Walking through a designed binder for a putative bacterial zinc protease domain

The target is a putative ATP-dependent zinc protease domain-containing protein from Bacteria; the chain used here may be one domain of a larger protein.

Target sequence: MPTNPNPPIVIGWLEKVAFPVWGIKRIVAKIDTGAKTSSIHAENIVEREDGQIEFDVVTSQSERKKDDKLVHIVTPYIRKTSVRSSSGRAQNRYVVKTVMTLGGVEKEIEITLSSRKKMLRRVLIGRTTLSGSFIVDVSQKHIA

The site is built mostly from loops, with L14, K30 and H41 on strands. It is rich in positive charge: R26, K30, R64, K65, K69, R116, K117, K118, R121 and K141 all lie there. Among them are the acids E43 and E63, polar S60, Q61 and S62, and a few greasy or aromatic residues, chiefly W13, M119 and L120. A binder therefore meets charged side chains and small hydrophobic patches side by side.

The starting binder is a 69-residue miniprotein with three helices.

Starting binder: NMSFKEYRAEVLAYLNEQKAEVEGEEEPEDIEIFKDLVKLIAIAKESESEKEIRKAMKKFMKKYNLEDN

The two are predicted to dock like this:
Amino acid sequence: MPTNPNPPIVIGWLEKVAFPVWGIKRIVAKIDTGAKTSSIHAENIVEREDGQIEFDVVTSQSERKKDDKLVHIVTPYIRKTSVRSSSGRAQNRYVVKTVMTLGGVEKEIEITLSSRKKMLRRVLIGRTTLSGSFIVDVSQKHIA
Amino acid sequence: NMSFKEYRAEVLAYLNEQKAEVEGEEEPEDIEIFKDLVKLIAIAKESESEKEIRKAMKKFMKKYNLEDN
Repeated sequence: MPTNPNPPIVIGWLEKVAFPVWGIKRIVAKIDTGAKTSSIHAENIVEREDGQIEFDVVTSQSERKKDDKLVHIVTPYIRKTSVRSSSGRAQNRYVVKTVMTLGGVEKEIEITLSSRKKMLRRVLIGRTTLSGSFIVDVSQKHIA
Repeated sequence: NMSFKEYRAEVLAYLNEQKAEVEGEEEPEDIEIFKDLVKLIAIAKESESEKEIRKAMKKFMKKYNLEDN
């Protein structure tokens, strides 16, 4: 059996990533070793009866414009949980699979659809995505 | 209910966290966000009006598509 010849690459705490299956060529992600799973801010989440979920990803931080940079996605979810936010509202949290490219490494990942509405960085990369593939240098940004 | 002092502390913690994510970035959008955050932090530190801070926060959140509504 061949061994994996690709040692982990070093990345900074803020990196540009791609989600090629979703047609997202470049989005800034915060690398967070305090989070177990990765998350992405999603809007207009609709669960379909066929086991798929529809949602939008906002790729721009500009003020609201007529030409919003929304990417529409339809994909199966692999897990669904119900959580109660600090406001007391029950919300469903969906976990989906996709492919991420970071620093030339292409990796299938699990990512949670969540509300990061109040955060400038819409993507958070957690430990399950990092494990085996990336080592984080907390003193650097954009080195991948 | 949250006191004004507690509200100010929460706003400043949030704003400083966002500032760290854009400080030193070279993209024009991030530079604009950084400049607006510096101004907003100054308002949040110095204003004696919770209403003034809330108004400035709402303007910033709307400008950068950060509103919860």

In its modelled complex, helix 1 placed Y14, E17, Q18 and E21 along target residues K118, K30, L120 and R121. The following loop reached R26, K141 and H142 through E27, E23 and E25. Helix 2 set E29, D30 and I33 near Q61, L120 and R121, while helix 3 and the tail covered Q61, E63 and K117 to L120.

Structures and binding outcomes alike are computed estimates, and only experiments could confirm them. Each variant below is compared with the best design so far.

1. The first variant combined Y14→W, G24→A and E27→R. Predicted binding was much weaker, so the starting design was kept. Before the change, binder Y14 packed on target K118 and its side chain hydrogen-bonded to that residue's backbone, G24 lay near K141, and E27 formed a salt bridge with R26. The variant had no reliably modelled placement, so its new contacts cannot be read. Putting a positive arginine where a glutamate had faced R26 may have contributed, but the three mutations cannot be separated.

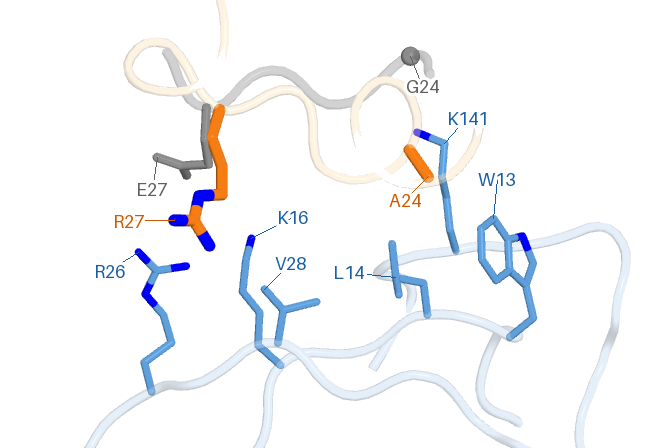
Binder mutations G24→A and E27→R near target residues W13, R26 and K141, with old side chains gray, new ones orange and the target blue. These views use one predicted model apiece and draw its polar contacts as dashes; the description keeps to bonds found in a majority of the models.

2. The next variant changed one helix 1 residue, E21→M. Predicted binding was greatly improved, and M21 was carried forward. The glutamate had made a salt bridge with target K30 and packed on K30 and R121. Methionine gave up the salt bridge, kept the packing and added contact with W13; the backbone hydrogen bond to R121 remained. The likely reason is that a greasy side chain suits the aromatic W13 better than a charged one.

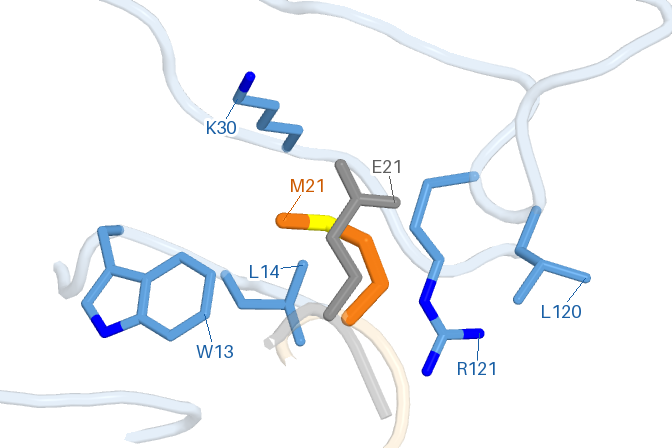
Binder mutation E21→M beside target residues W13, K30, L120 and R121.

3. Q18→R, E29→D and I33→V were then tried together on the M21 design. The variant was predicted to bind much more weakly and was dropped. Q18 had packed on M119 and L120 and hydrogen-bonded through its side chain to the backbone of L120; R18 kept only the L120 packing. D29 retained a hydrogen bond to the backbone of Q61 and gained a salt bridge with K65, but lost its bond to S62. V33 still packed on Q61 and L120. Y14 also lost its contacts with K118. The lost polar contacts may have mattered, though no single mutation can be blamed.

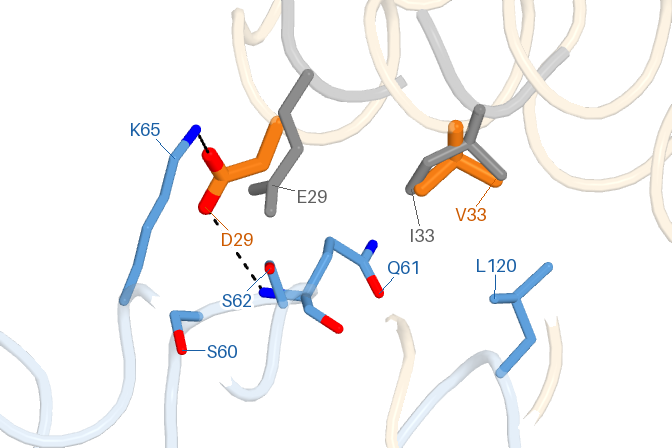
Binder mutations E29→D and I33→V near target residues S60, Q61, S62, K65 and L120.

4. This variant joined V22→W, D30→Q and Y64→L. Predicted binding was sharply reduced, leaving the M21 design as the best so far. V22 had sat lightly against L120 and R121, Y64 had touched Q61 lightly, and D30 had formed a salt bridge with R121. No dependable arrangement of the variant emerged. Neutral glutamine cannot replace the aspartate's charge pairing, a plausible part of the loss, but the bundle hides each mutation's share.

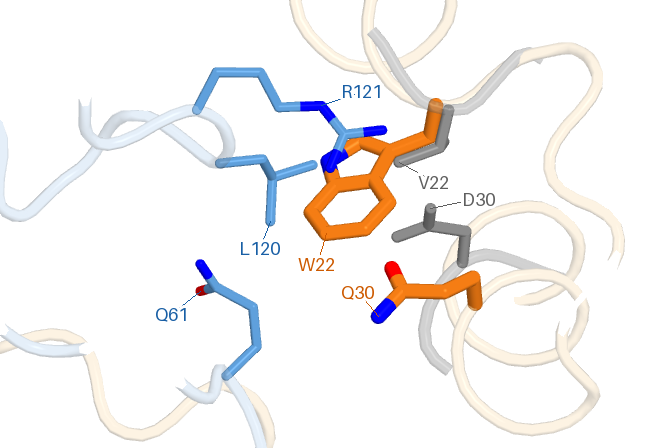
Binder mutations V22→W and D30→Q near target residues Q61, L120 and R121, with the variant laid onto the earlier design's pose.

5. Helix 2 took three changes: E29→M, D30→N and E32→R. The result was much weaker predicted binding, and none was kept. E29 had hydrogen-bonded to the backbone of Q61 and S62; M29 only packed on S62 and E63. N30 lost the salt bridge with R121 and made slight contact with it. R32 gained a salt bridge with E63. That new pairing evidently did not offset the rest, perhaps because two acidic side chains facing this basic surface had been neutralized.

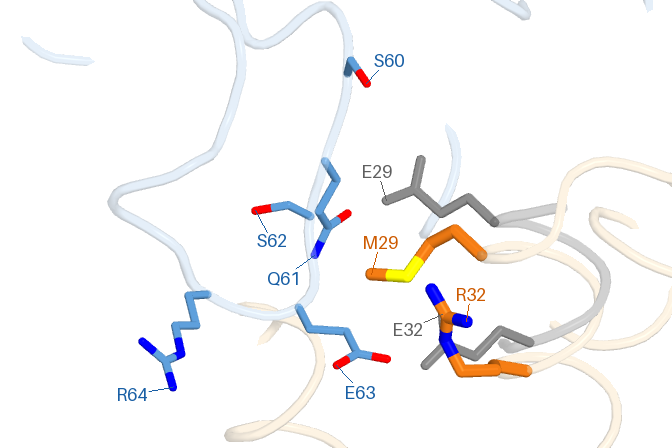
Binder mutations E29→M and E32→R near target residues S60, Q61, S62, E63 and R64.

6. Y14→F, A20→Q and E27→F came next. Predicted binding fell a long way, and the best design so far stood. F14 still packed on K118 but, without tyrosine's hydroxyl, lost the hydrogen bond to its backbone. Q20 packed on W13, which A20 had only grazed. F27 packed on R26 in place of the salt bridge. Losing polar contacts at positions 14 and 27 may have hurt, but the variant does not show which loss counted.

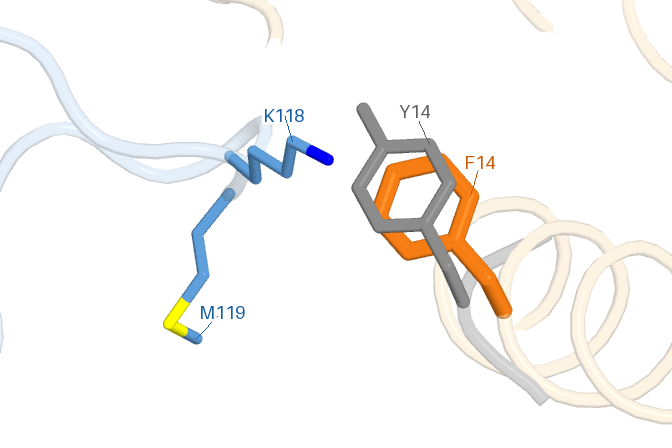
Binder mutation Y14→F near target residues K118 and M119.

7. In this variant, M21→Y was combined with E27→L and N65→S. It was predicted to be much weaker, so M21 stayed. Y21 kept the packing on W13, K30 and R121, kept the backbone hydrogen bond to R121 and even added M119. L27 lost the salt bridge with R26, and S65 lost the hydrogen bond to K117. The contacts at position 21 offer no explanation; the lost polar contacts elsewhere may be part of one.

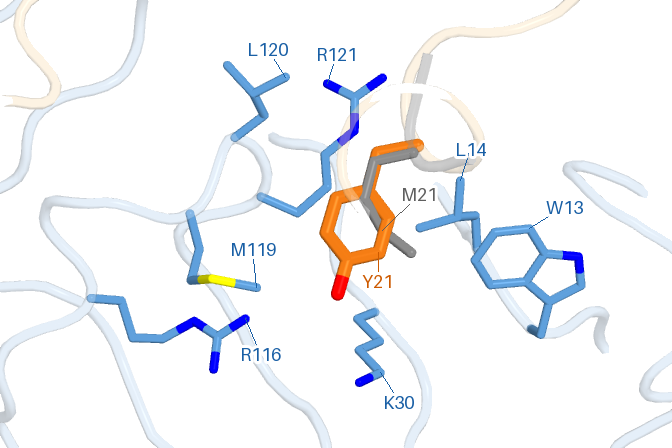
Binder mutation M21→Y near target residues W13, K30, M119, L120 and R121.

8. A single mild mutation followed on helix 2, E32→D. Predicted binding was essentially unchanged, and E32 was retained. The glutamate had made only slight contact with R64, and the shorter aspartate had no steady contact with the target. With so little interaction at stake, a small effect is unsurprising.

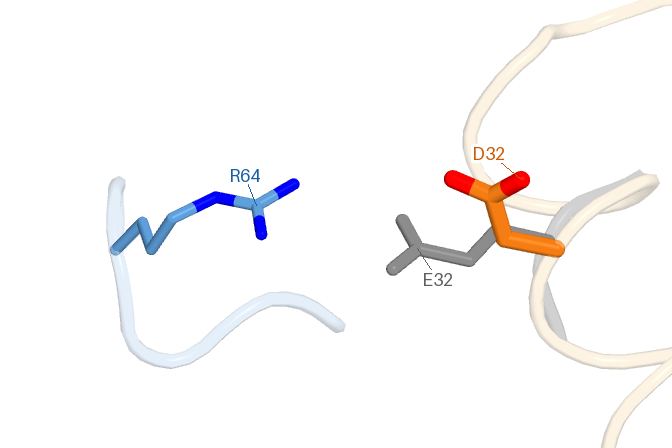
Binder mutation E32→D near target residue R64.

9. Q18→W was tested alone on helix 1. Predicted binding was much weaker, and Q18 was kept. Tryptophan still packed on L120 but lost the packing on M119 and the side-chain hydrogen bond to the backbone of L120. Y14 also lost its hydrogen bond to K118, while A20 and M21 gained contacts. A bulky, mostly hydrophobic side chain probably could not replace glutamine's polar role here.

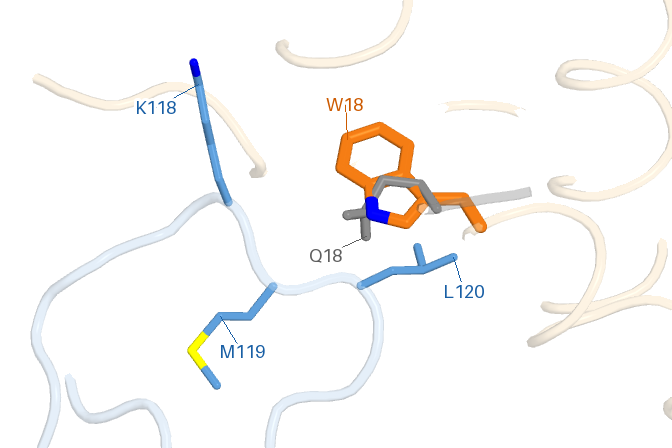
Binder mutation Q18→W near target residues K118, M119 and L120.

10. Three mutations near the chain ends were combined: N1→Q, E67→Q and N69→Q. Predicted binding improved, and all three were carried forward. Residues 1 and 69 had no steady target contact before or after. E67 had only skimmed K117, whereas Q67 formed a backbone-to-backbone hydrogen bond with it. Removing a negative charge beside a lysine would not obviously help, so the gain may lie in how the tail settled; the credit cannot be divided.

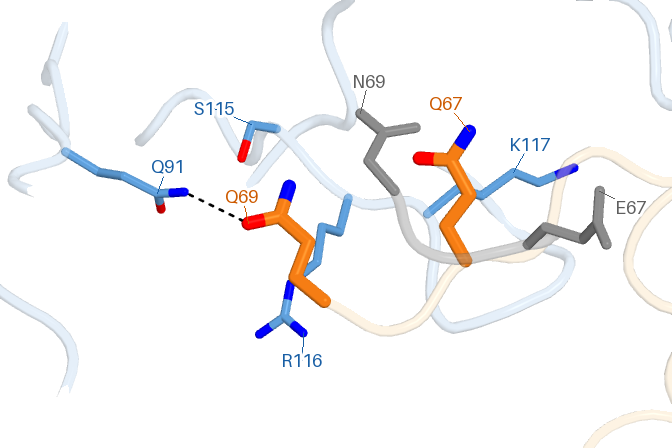
Binder mutations E67→Q and N69→Q near target residues S115, R116 and K117, with the old binder laid onto the new pose.

11. E52→K reversed a charge on helix 3. Predicted binding stayed about the same, and E52 was kept. Neither side chain had a steady contact with the target, which fits the lack of effect.

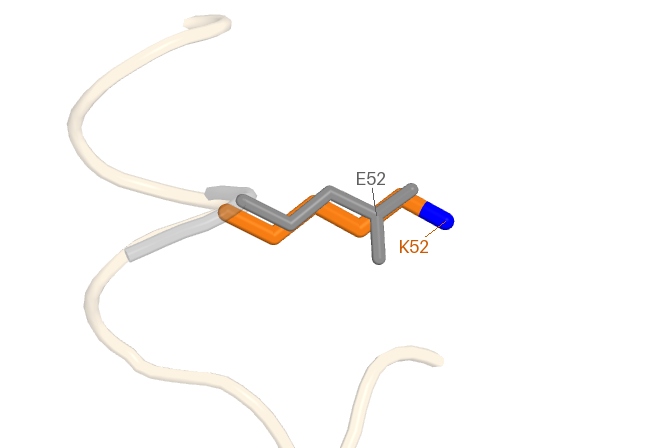
Binder mutation E52→K, with no target residue close enough to be drawn.

12. E27→D, I33→T and V38→K were introduced together. Predicted binding was stronger, and the trio joined the best design so far. D27 no longer held the salt bridge with R26. T33 kept its packing on L120 but not on Q61, and residue 38 touched nothing on the target in either form. Elsewhere, E29 gained a salt bridge with K69 and A20 a backbone hydrogen bond to K141. These gains may explain the improvement, but it belongs to the set.

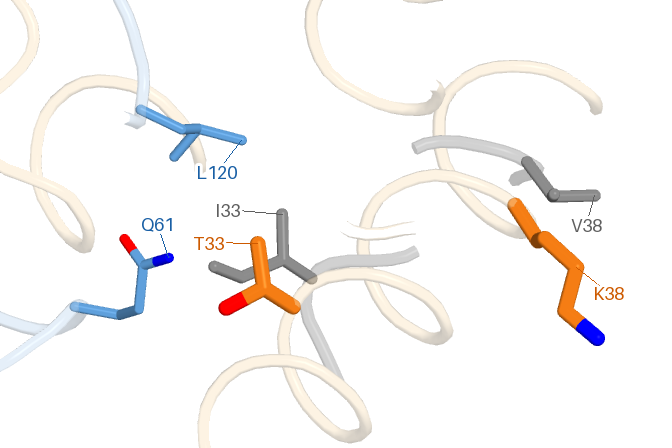
Binder mutations I33→T and V38→K near target residues Q61 and L120.

13. The following variant carried E29→K, D30→N and Y64→K. Predicted binding was greatly reduced, and all three were rejected. E29 had bridged to K69, D30 to R121, and Y64 had packed on Q61, S62 and L120. The changed binder could not be placed reliably. Adding two lysines and removing two acids beside a basic surface probably invited repulsion, though individual effects remain unknown.

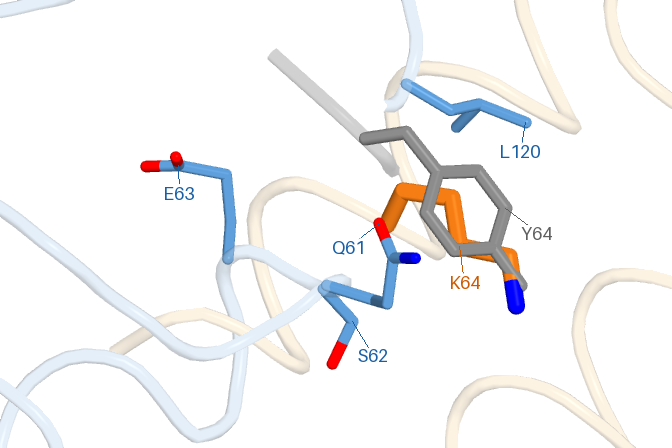
Binder mutation Y64→K near target residues Q61, S62, E63 and L120, with the variant laid onto the earlier design's pose.

14. A20→L, K63→H and N65→Y were tried as a group. The prediction was weaker binding, and the group was set aside. L20 lost most of A20's packing on W13 and its backbone hydrogen bond to K141. H63 kept its backbone bond to E63. N65 had hydrogen-bonded to E43 and E63; Y65 instead packed on V58, S62, E63 and R122. The salt bridges from E17 to K30 and E29 to K69 also disappeared, a likely cost on this charged surface.

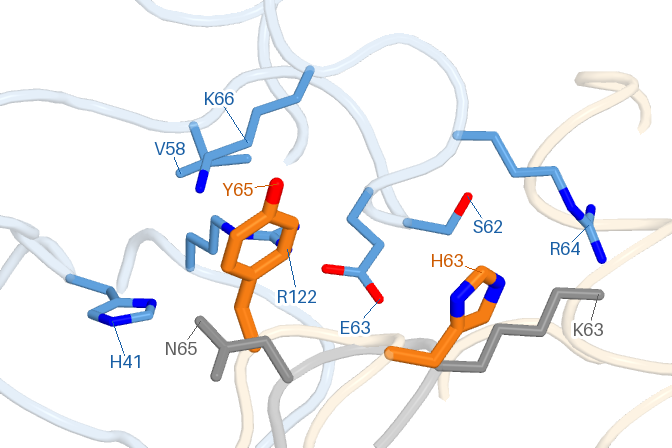
Binder mutations K63→H and N65→Y near target residues V58, S62, E63, R64 and R122.

15. N65→Y was then made alone. Predicted binding was much weaker, so N65 remained. Tyrosine again packed on V58, S62 and E63 while losing the hydrogen bonds to E43 and E63. A20's contacts with W13 and K141 and the salt bridge from E32 to R64 were lost too. The small polar asparagine seems to suit this spot better than a large aromatic.

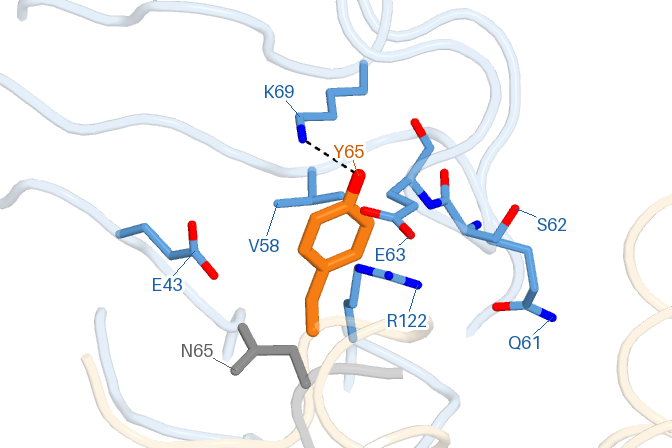
Binder mutation N65→Y near target residues E43, V58, S62, E63 and R122.

16. A20→E was another single change. It left predicted binding unchanged, and A20 was kept. The glutamate made only slight contact with W13 and K141, giving up alanine's packing and backbone hydrogen bond, and M21 lost its packing on W13. Q69 gained packing on K118, which may have partly compensated.

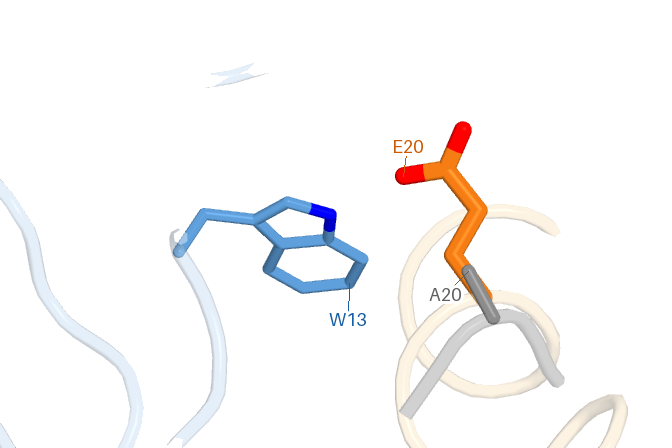
Binder mutation A20→E near target residue W13.

17. V22→L, E32→P and Q67→V were combined. Predicted binding was far weaker, and the best design so far was unchanged. E32 had held a salt bridge with R64, and Q67 a backbone-to-backbone hydrogen bond with K117. No trustworthy placement was obtained. Proline cannot form that salt bridge and tends to disrupt helices, so it is a reasonable suspect, not a proven cause.

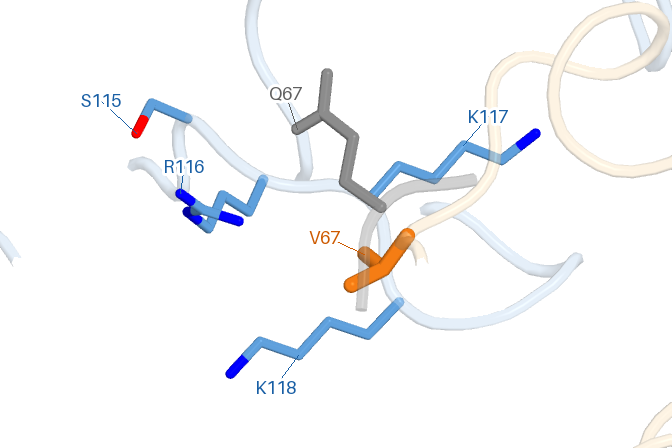
Binder mutation Q67→V near target residues S115, R116, K117 and K118, with the variant laid onto the earlier design's pose.

18. E17→Y was tested by itself on helix 1. Predicted binding was much weaker, and E17 was retained. Tyrosine replaced the salt bridge with K30 by a hydrogen bond and packed on M119, while A20 lost its contacts with W13 and K141. A neutral side chain probably paired less well with the lysine.

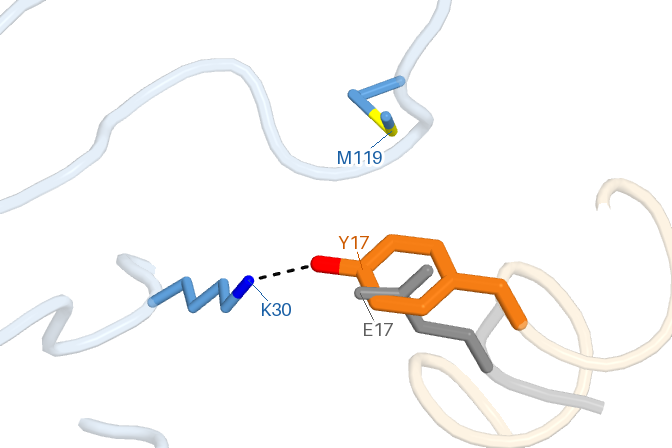
Binder mutation E17→Y near target residues K30 and M119.

The overall best was therefore the variant from paragraph 12, which carries E21→M, N1→Q, E67→Q, N69→Q, E27→D, I33→T and V38→K. Its predicted binding was far stronger than the starting design's.

Final binder: QMSFKEYRAEVLAYLNEQKAMVEGEEDPEDIETFKDLKKLIAIAKESESEKEIRKAMKKFMKKYNLQDQ

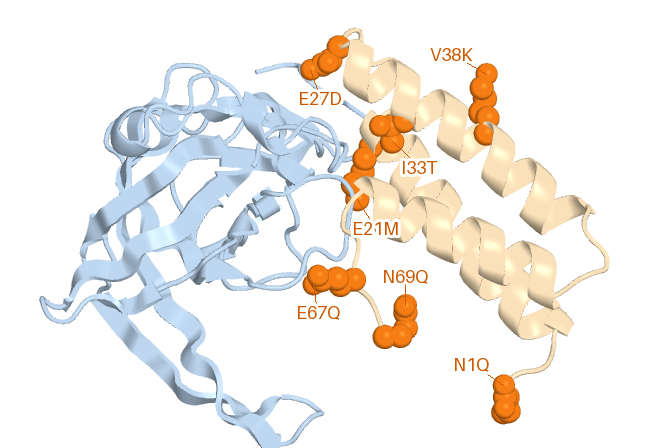
The whole final complex, with the target pale blue, the binder pale orange and the side chains that differ from the start shown as orange spheres.

What this target wants from a binder

The predictions favor a mixed interface on helix 1. Position 21 carries the clearest lesson: methionine against W13, K30 and R121 was far better than glutamate. Tyrosine there came only within a losing group, so it is not settled. Position 17 favors an acid facing K30, and position 18 favors glutamine, which combines packing with a hydrogen bond to the backbone of L120. At position 14, tyrosine is the safer choice, though its replacements were never tested alone. Position 20 tolerated glutamate.

On helix 2, acids at 29 and 30 suit the basic surface around K69 and R121. Every group that replaced D30 lost, as did every group that changed E29, but none isolates either residue. Position 32 accepted a shorter acid; arginine and proline appeared only in losing groups. Position 33 worked as threonine within a winning group, so a large greasy residue is not essential there.

On helix 3 and the tail, Y64 is worth keeping, with the same caution about grouped mutations. N65 is better supported: a small polar side chain near E43 and E63 was favored over tyrosine. Q67 belonged to an improved group, and its contact runs through the backbone.

Avoid trading acids for neutral or positive side chains where they face lysine or arginine, and avoid bulky aromatics at 18 and 65. Not every salt bridge is vital, however: the one from position 27 to R26 was lost in a group that improved. Nor does more packing guarantee stronger predicted binding, as W18 and Y65 both showed.